The target is a TRAM domain-containing protein from Archaea. Its site is formed mostly by loops, with a histidine-rich patch, a few small nonpolar side chains, and several aspartates and arginines.

Target sequence: MAKSNKFTVVSEQNDHDHAAVRAHPRNETYHIVDYADGTARERVADLPAGSVVQMELSRAGRRSNVWRAESVRVAETDGGVELDG

The starting binder was a nanobody (VHH): EVQLVESGGGLVQPGGSLTLSCAASGFTVSDDYMAWYRQAPGKKRELVAGITSGGRTSYMDSVKGRFTISRDNAKNSVYLQMNSLRAEDTAVYYCATVVVTYGNLNYVWGQGTLVTVSS

The two are predicted to dock like this:
Amino acid sequence: MAKSNKFTVVSEQNDHDHAAVRAHPRNETYHIVDYADGTARERVADLPAGSVVQMELSRAGRRSNVWRAESVRVAETDGGVELDG
Amino acid sequence: EVQLVESGGGLVQPGGSLTLSCAASGFTVSDDYMAWYRQAPGKKRELVAGITSGGRTSYMDSVKGRFTISRDNAKNSVYLQMNSLRAEDTAVYYCATVVVTYGNLNYVWGQGTLVTVSS
């Protein structure tokens, strides 16, 4: 079961690699405890609270409300036209 | 009462192998996210490997291809097979599960098992 949506970061990734995000528009909170790969982990690590990000999440636990970040797409921010080549 | 008990740690030479075990009681390991963390002296506890309730695994980059997380539902246990061990793998290894109650994460940790890789 996966959810792909726009999320707002509520709690930045902590020392245990956990983060919390809130879905739009329903405002449900999702606790991220696992990552599909190092790219997803690093992208979440770079997100401050309040960031809006497109993510695909899947359940990590059947009975607990914990999720795995399958993909993270960071929206371009203001500040320029630089494309990393 | 939920409990996790790690075993299998020890002293090993670089390039060697160990299998860590985590015996769980008070819950069914296939129902929850299970993970191995490690903590080296002077460092924060870091996520090493995880296995979701659906059986999907993940690994920190530095251990991919060397470590394998698995579970045995009949024994209600989770394992970490560690191969090609390096000095930087020296740490106390903890088995963990995580649940959320009222928006707070609650960890259940084992007591830890020490792995020392010494050249």

All structures and outcomes described here are computational predictions, and none has been tested in an experiment. Numbering runs sequentially along each chain and follows no antibody scheme. Each trial was made from the best design so far, called the parent, and compared with it.

## Trial 1

The replacements were phenylalanine 27 to tyrosine and aspartate 31 to asparagine in CDR1, with serine 53 to glutamine and threonine 57 to asparagine in CDR2. Asp31 had formed a salt bridge with target Arg62, whose backbone Ser53 hydrogen-bonded. Phe27 had grazed target Arg63, and Thr57's backbone had bonded to target Arg68.

The variant was predicted to bind worse. The salt bridge, Ser53's bond to Arg62 and Asp31's contacts with Arg63 disappeared, suggesting a looser hold on this basic target loop.

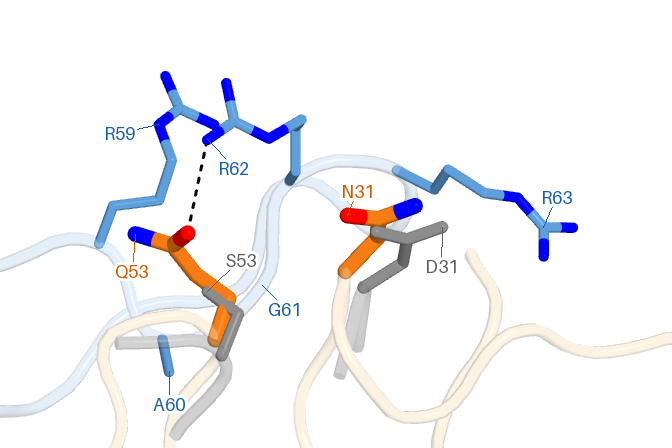
Serine 53 to glutamine and aspartate 31 to asparagine near target Arg62 and Arg63, with old side chains gray, new ones orange and target residues blue. The close-ups each come from a single predicted structure, whose polar contacts are dashed; only those that persist from model to model count as bonds in the text.

## Trial 2

This trial combined phenylalanine 27 to isoleucine, tyrosine 33 to valine, arginine 56 to phenylalanine and valine 98 to proline. In CDR1, Tyr33 had rested against target Val33, Asp34 and Ala60, while Arg56 in CDR2 paired with target Glu70. The other two had made only light contact.

Together they were expected to hurt. Pro98 reached target Arg63 and Val66, but the Glu70 salt bridge went, and the smaller residue 33 lost its hydrogen bond and packing with target Asp34, a plausible cost.

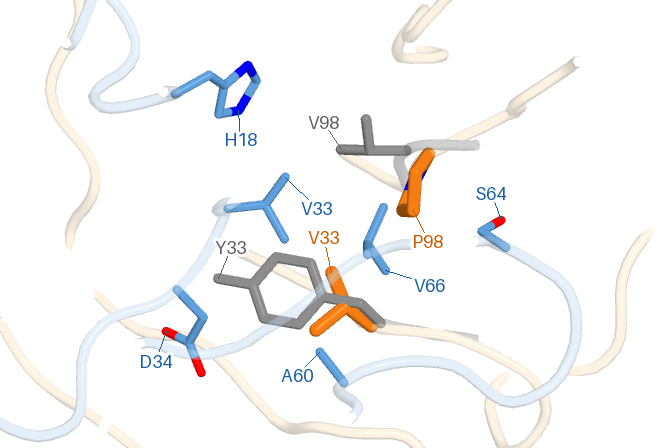
Tyrosine 33 to valine and valine 98 to proline, with target Val33, Asp34, Ala60 and Val66.

## Trial 3

The only replacement was tyrosine 33 to tryptophan, exchanging the ring that lay on target Val33, Asp34 and Ala60.

It was predicted to strengthen binding and became the parent. Trp33 kept those partners and the Asp34 hydrogen bond. Framework Trp109 met target His16, although hydrogen bonds to target His18 were lost. The larger ring probably covered the same patch more fully.

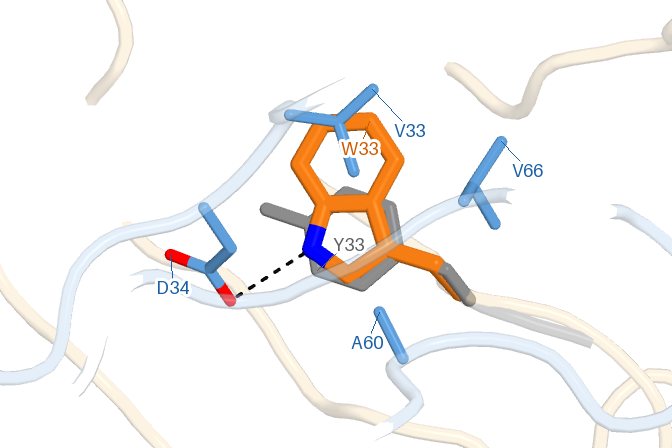
Tyrosine 33 to tryptophan beside target Val33, Asp34 and Ala60.

## Trial 4

Tryptophan 33 to tyrosine, on that same patch, came with threonine 57 to isoleucine, where the binder's backbone held target Arg68.

The pair was expected to reduce affinity. The Arg68 bond survived, and Tyr33 and Ser53 even gained hydrogen bonds to the target's backbone, so the contacts alone did not explain the result. Ring size may have mattered more.

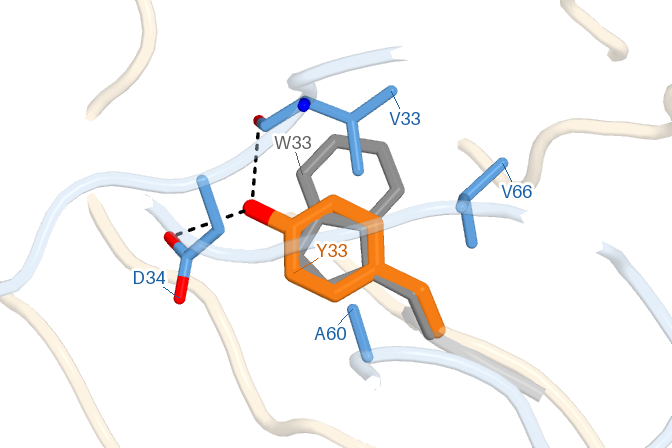
Tryptophan 33 to tyrosine beside target Val33, Asp34 and Ala60.

## Trial 5

Next came aspartate 32 to glutamate in CDR1 and arginine 56 to serine. In this parent, Asp32 had only skimmed target Ala60, Gly61 and Ser64. Arg56 had paired with target Glu70 but sat near the target's like-charged Arg68.

The combination was predicted to be advantageous and was carried forward. Glu32 hydrogen-bonded to target Ser64, and Ser56 to target Arg68. Longer reach at one position, relief of repulsion at the other, or both could have outweighed the lost salt bridge.

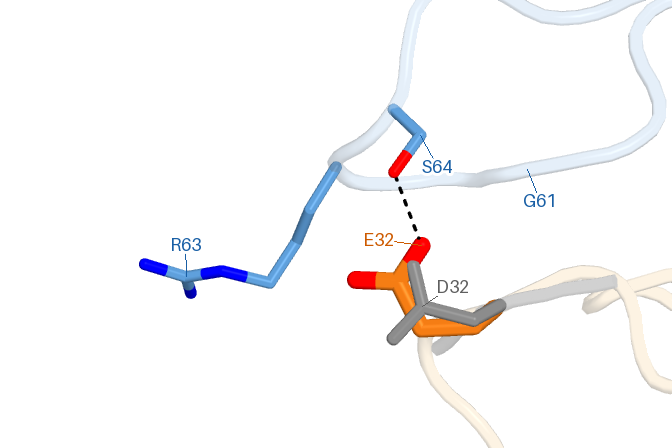
Aspartate 32 to glutamate near target Gly61, Arg63 and Ser64.

## Trial 6

Serine 53 to glycine removed a side chain that had hydrogen-bonded to the backbone of target Ala60 and Arg62.

This was predicted to weaken binding. Gly53 still bonded to both through its own backbone, but the hydroxyl bonds and the packing against target Gly61 and Arg62 were gone. Added flexibility may also have been a cost.

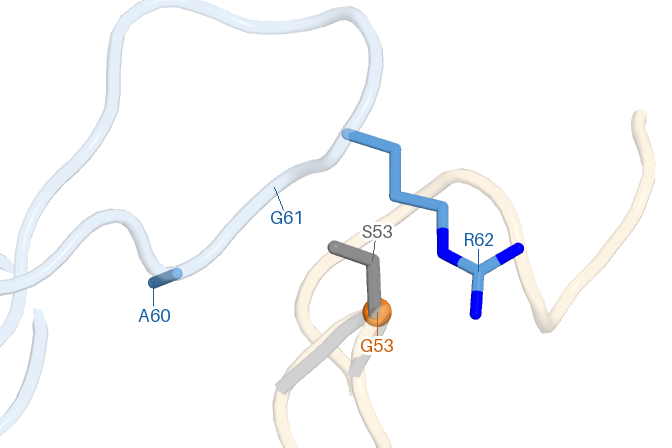
Serine 53 to glycine against target Ala60, Gly61 and Arg62.

## Trial 7

The replacements were threonine 57 to glutamine and serine 58 to aspartate in CDR2, with valine 98 to tyrosine and valine 99 to threonine in CDR3. Ser58 had hydrogen-bonded to target Asp34 and the backbone of target Tyr35. Thr57, Val98 and Val99 had lain by target Arg68, Val66 and Ser64, respectively.

This design was predicted to bind far worse. Asp58 gained a salt bridge with target Arg41 but put a negative charge beside target Asp34. That repulsion was a likely contributor, though the other replacements could have shared the blame.

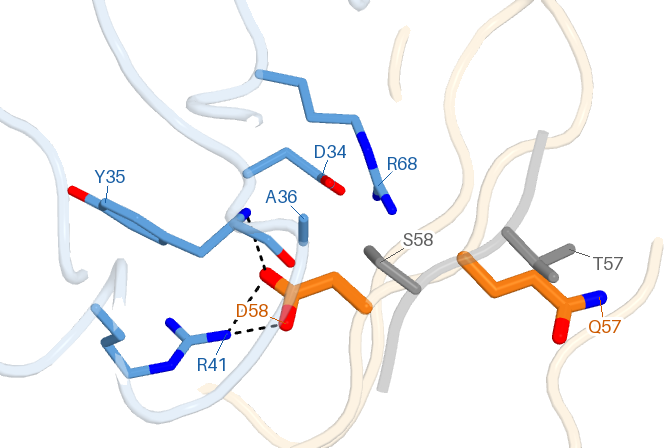
Serine 58 to aspartate and threonine 57 to glutamine, with target Asp34, Arg41 and Arg68.

## Trial 8

Serine 58 to isoleucine, made alone, exchanged the small polar residue next to target Asp34, Tyr35 and Ala36 for a branched nonpolar one.

It was predicted to be severely damaging. The binder could not be placed reliably, leaving the new contacts unknown. Presumably isoleucine was too bulky here, and its side chain could not supply serine's hydrogen bonds.

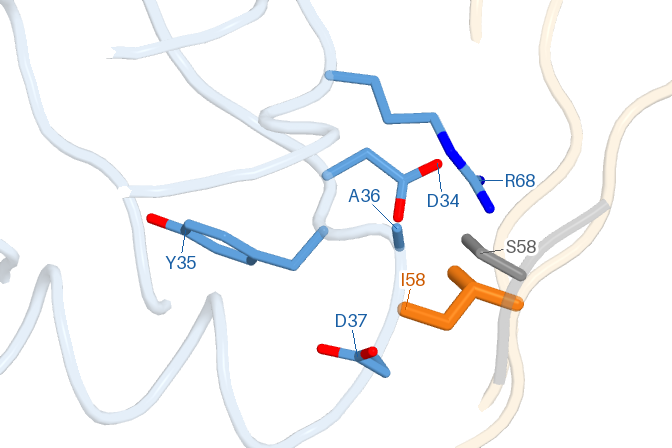
Serine 58 to isoleucine near target Asp34, Tyr35 and Ala36.

## Trial 9

Threonine 57 to asparagine accompanied three CDR3 replacements: valine 99 to threonine, asparagine 104 to proline and tyrosine 107 to tryptophan. Tyr107 had leaned on target His16 and His18, and Thr57's backbone had bonded to target Arg68. Val99 had brushed target Ser64, while Asn104 had no consistent partner.

The set was expected to enhance affinity, and all four entered the parent. Trp107 kept both histidines, hydrogen-bonded to His18 and reached target Val33. Asn57 lost the Arg68 bond, but Ser56 and Ser58 gained bonds to that arginine. Tryptophan's wider coverage offered a plausible explanation, though Pro104 might have stiffened the loop, and no replacement was isolated.

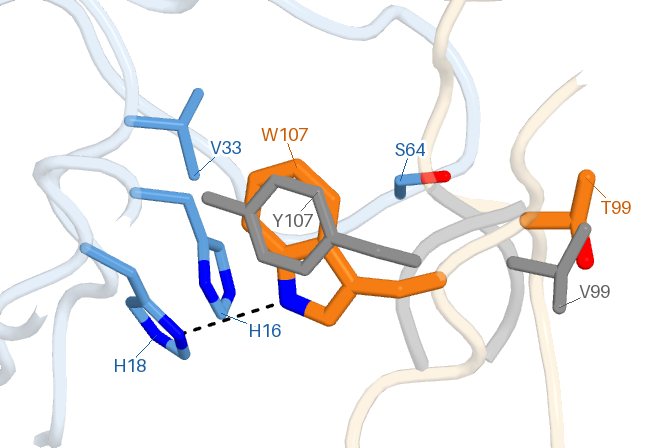
Tyrosine 107 to tryptophan and valine 99 to threonine, with target His16, His18, Val33 and Ser64.

## Trial 10

Leucine 105 to arginine altered a CDR3 residue nestled among target His18, His31 and Val66.

Predicted binding weakened sharply. Arg105 found no lasting contact with the target, probably because a long, charged side chain was poorly suited to a spot that had sheltered a nonpolar one.

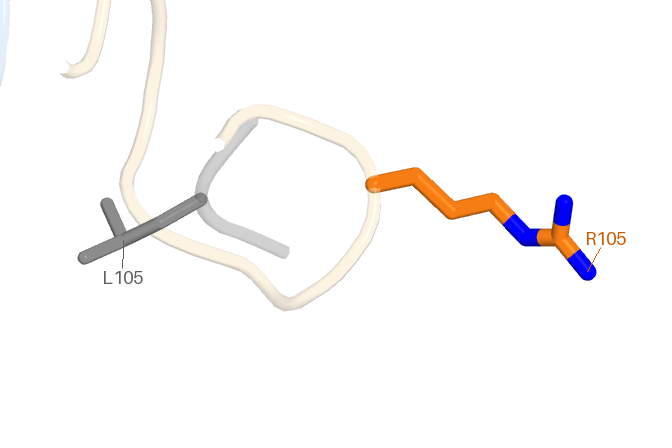
Leucine 105 to arginine, with the old binder laid onto the new pose and no target residue near enough to draw.

## Trial 11

This trial joined glutamate 32 to threonine, tryptophan 33 to isoleucine, valine 100 to threonine and tryptophan 107 to isoleucine. Glu32 had bonded to target Ser64 and Val100 had touched target Arg63, while the tryptophans covered the patches around target Asp34 and His18.

The replacements were expected to hurt greatly, and no dependable model of the complex emerged. Removing both large rings probably took away too much packing, although their individual roles could not be separated.

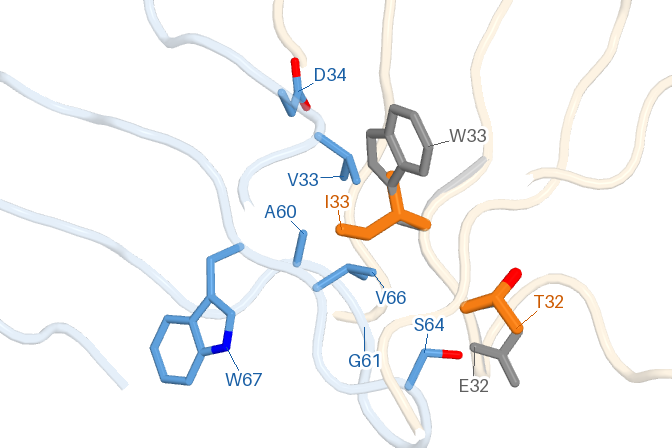
Tryptophan 33 to isoleucine and glutamate 32 to threonine, laid onto the parent's pose near target Val33, Asp34 and Ser64.

## Trial 12

Glycine 50 to histidine and serine 53 to tyrosine enlarged two CDR2 residues. Gly50 had lain at the edge of contact with target Asp34 and Arg68, and Ser53 against the target loop from Ala60 to Arg62.

The variant was predicted to bind much worse. Its placement was too uncertain to show contacts, but crowding by either new ring was a reasonable guess.

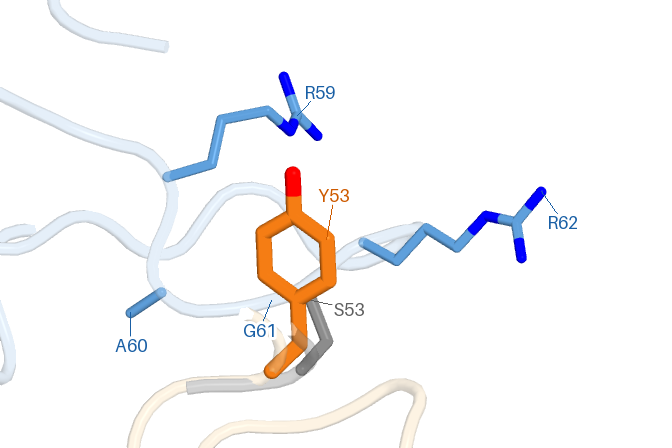
Serine 53 to tyrosine near target Ala60, Gly61 and Arg62.

## Trial 13

Tryptophan 33 to tyrosine was paired with threonine 99 to serine. Trp33 had covered target Val33, Asp34 and Ala60, whereas Thr99 had scarcely reached target Ser64.

Affinity was expected to fall. Tyr33 kept the same partners, but Ser99 had no stable contact and binder Asp31 lost its hold on target Arg63. As in trial 4, the result fitted a preference for the larger ring.

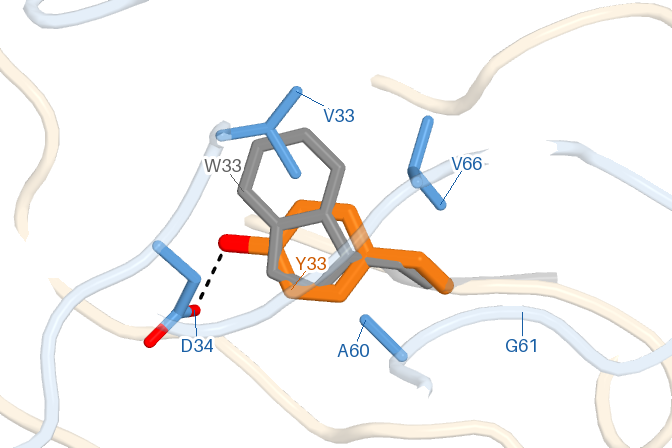
Tryptophan 33 to tyrosine among target Val33, Asp34, Ala60 and Gly61.

## Trial 14

Glutamate 32 to leucine and valine 100 to proline changed the binder's partners for target Ser64 and Arg63, respectively.

These were predicted to be damaging. Pro100 still rested on Arg63, but Leu32 could not hydrogen-bond to Ser64, and bonds to target Arg63, Arg68 and His18 vanished elsewhere. Either the lost polar group or a proline-induced shift might have been responsible.

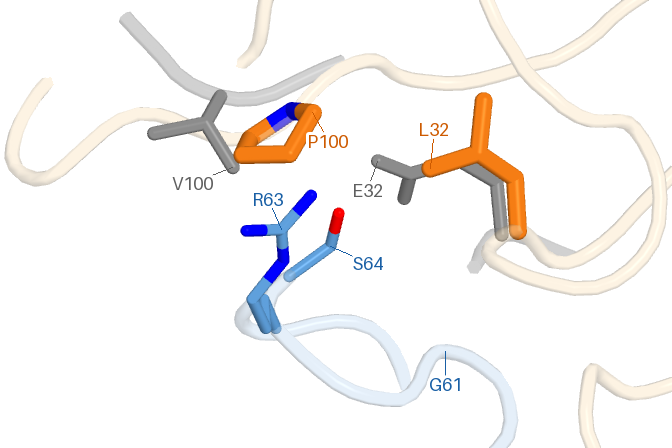
Glutamate 32 to leucine and valine 100 to proline near target Arg63 and Ser64.

## Trial 15

The replacements were serine 58 to asparagine and tryptophan 107 to leucine. Ser58 had bridged target Asp34 and Arg68, and Trp107 had spanned target His16, His18 and Val33.

They were predicted to weaken binding greatly. Asn58 kept Asp34 and gained target Tyr35 and Ala36 but lost Arg68. Leu107 touched both histidines without the His18 hydrogen bond or the Val33 contact. Either set of losses could have contributed.

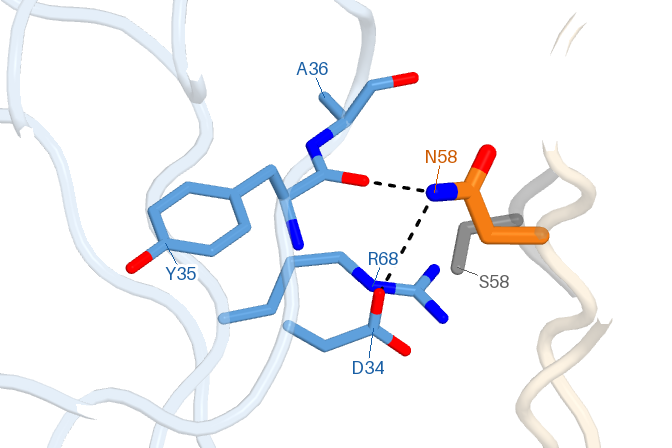
Serine 58 to asparagine with target Asp34, Tyr35, Ala36 and Arg68.

## Trial 16

Tryptophan 33 to tyrosine came with serine 56 to glycine, threonine 99 to serine and valine 100 to tyrosine. Trp33 had occupied the patch around target Asp34, and Ser56 had bonded to target Arg68. Thr99 and Val100 had sat by target Ser64 and Arg63.

The combination was expected to reduce affinity steeply. Both tyrosines kept their predecessors' partners, but Gly56 held Arg68 only through its backbone. Binder Asp31 lost target Arg63, and Trp107 its hydrogen bond to target His18. Several modest losses may have added up.

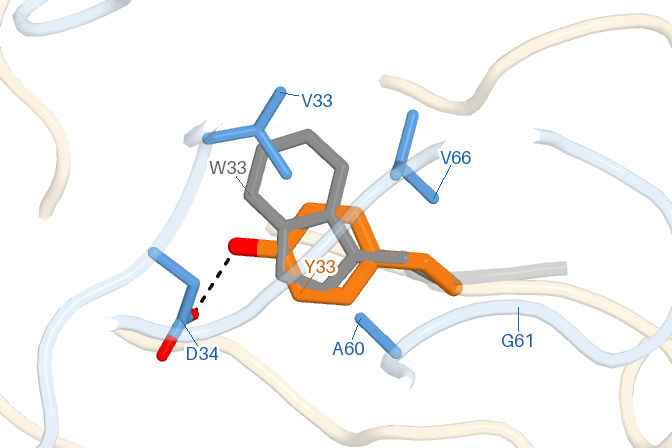
Tryptophan 33 to tyrosine near target Val33, Asp34, Ala60 and Val66.

## Trial 17

Leucine 105 to phenylalanine put a ring where leucine had met target His18, His31 and Val66.

It was predicted to be tolerated, with binding about unchanged, and the parent kept leucine. Phe105 contacted the same residues. Set beside the arginine result, this suggested that nonpolar character mattered more than exact shape.

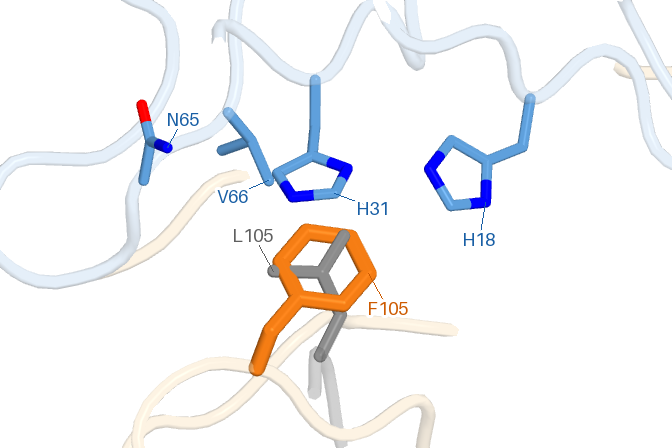
Leucine 105 to phenylalanine among target His18, His31 and Val66.

## Trial 18

Serine 53 to glycine was tried on the current parent, where serine still bonded to the backbone of target Ala60 and Arg62.

It was again expected to hurt. Gly53 retained only its backbone bond to Ala60, and binder Asp31 lost its contacts with target Arg63. The serine hydroxyl apparently helped seat this target loop.

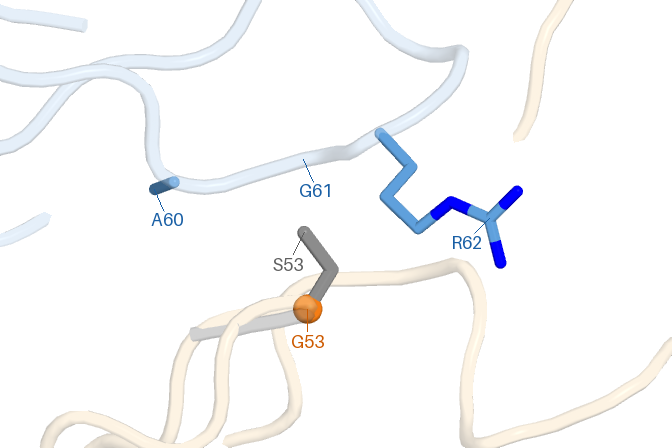
Serine 53 to glycine beside target Ala60, Gly61 and Arg62.

## The resulting design and the target's preferences

The best design came from trial 9 and was predicted to bind far better than the start, with a confidently modelled interface. It carried Glu32, Trp33, Ser56, Asn57, Thr99, Pro104 and Trp107.

Final sequence: EVQLVESGGGLVQPGGSLTLSCAASGFTVSDEWMAWYRQAPGKKRELVAGITSGGSNSYMDSVKGRFTISRDNAKNSVYLQMNSLRAEDTAVYYCATVTVTYGPLNWVWGQGTLVTVSS

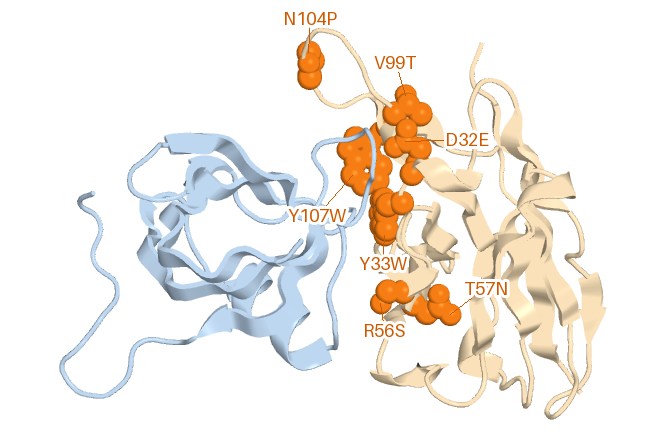
The whole final complex, with the target pale blue, the binder pale orange and side chains that differ from the start as orange spheres.

The predictions favored large aromatic side chains that could also donate a hydrogen bond: tryptophan at binder position 33, against target Val33, Asp34 and Ala60, and at 107, against target His16 and His18. The evidence was firmer for 33, which was changed alone. Binder position 105 suited a nonpolar residue, either leucine or phenylalanine.

In CDR2, the models preferred small hydroxyl side chains, with Ser53 on the target's loop backbone, Ser56 at target Arg68, and Ser58 between target Asp34 and Arg68. Acidic residues at binder positions 31 and 32 suited the target loop from Arg62 to Ser64, although 31, 32 and 56 were only changed in combinations.

The predictions argued most directly against glycine at 53, isoleucine at 58 and arginine at 105. Combined replacements also cautioned against shrinking the two tryptophans, adding bulky rings at 50 and 53, and placing a negative charge beside target Asp34.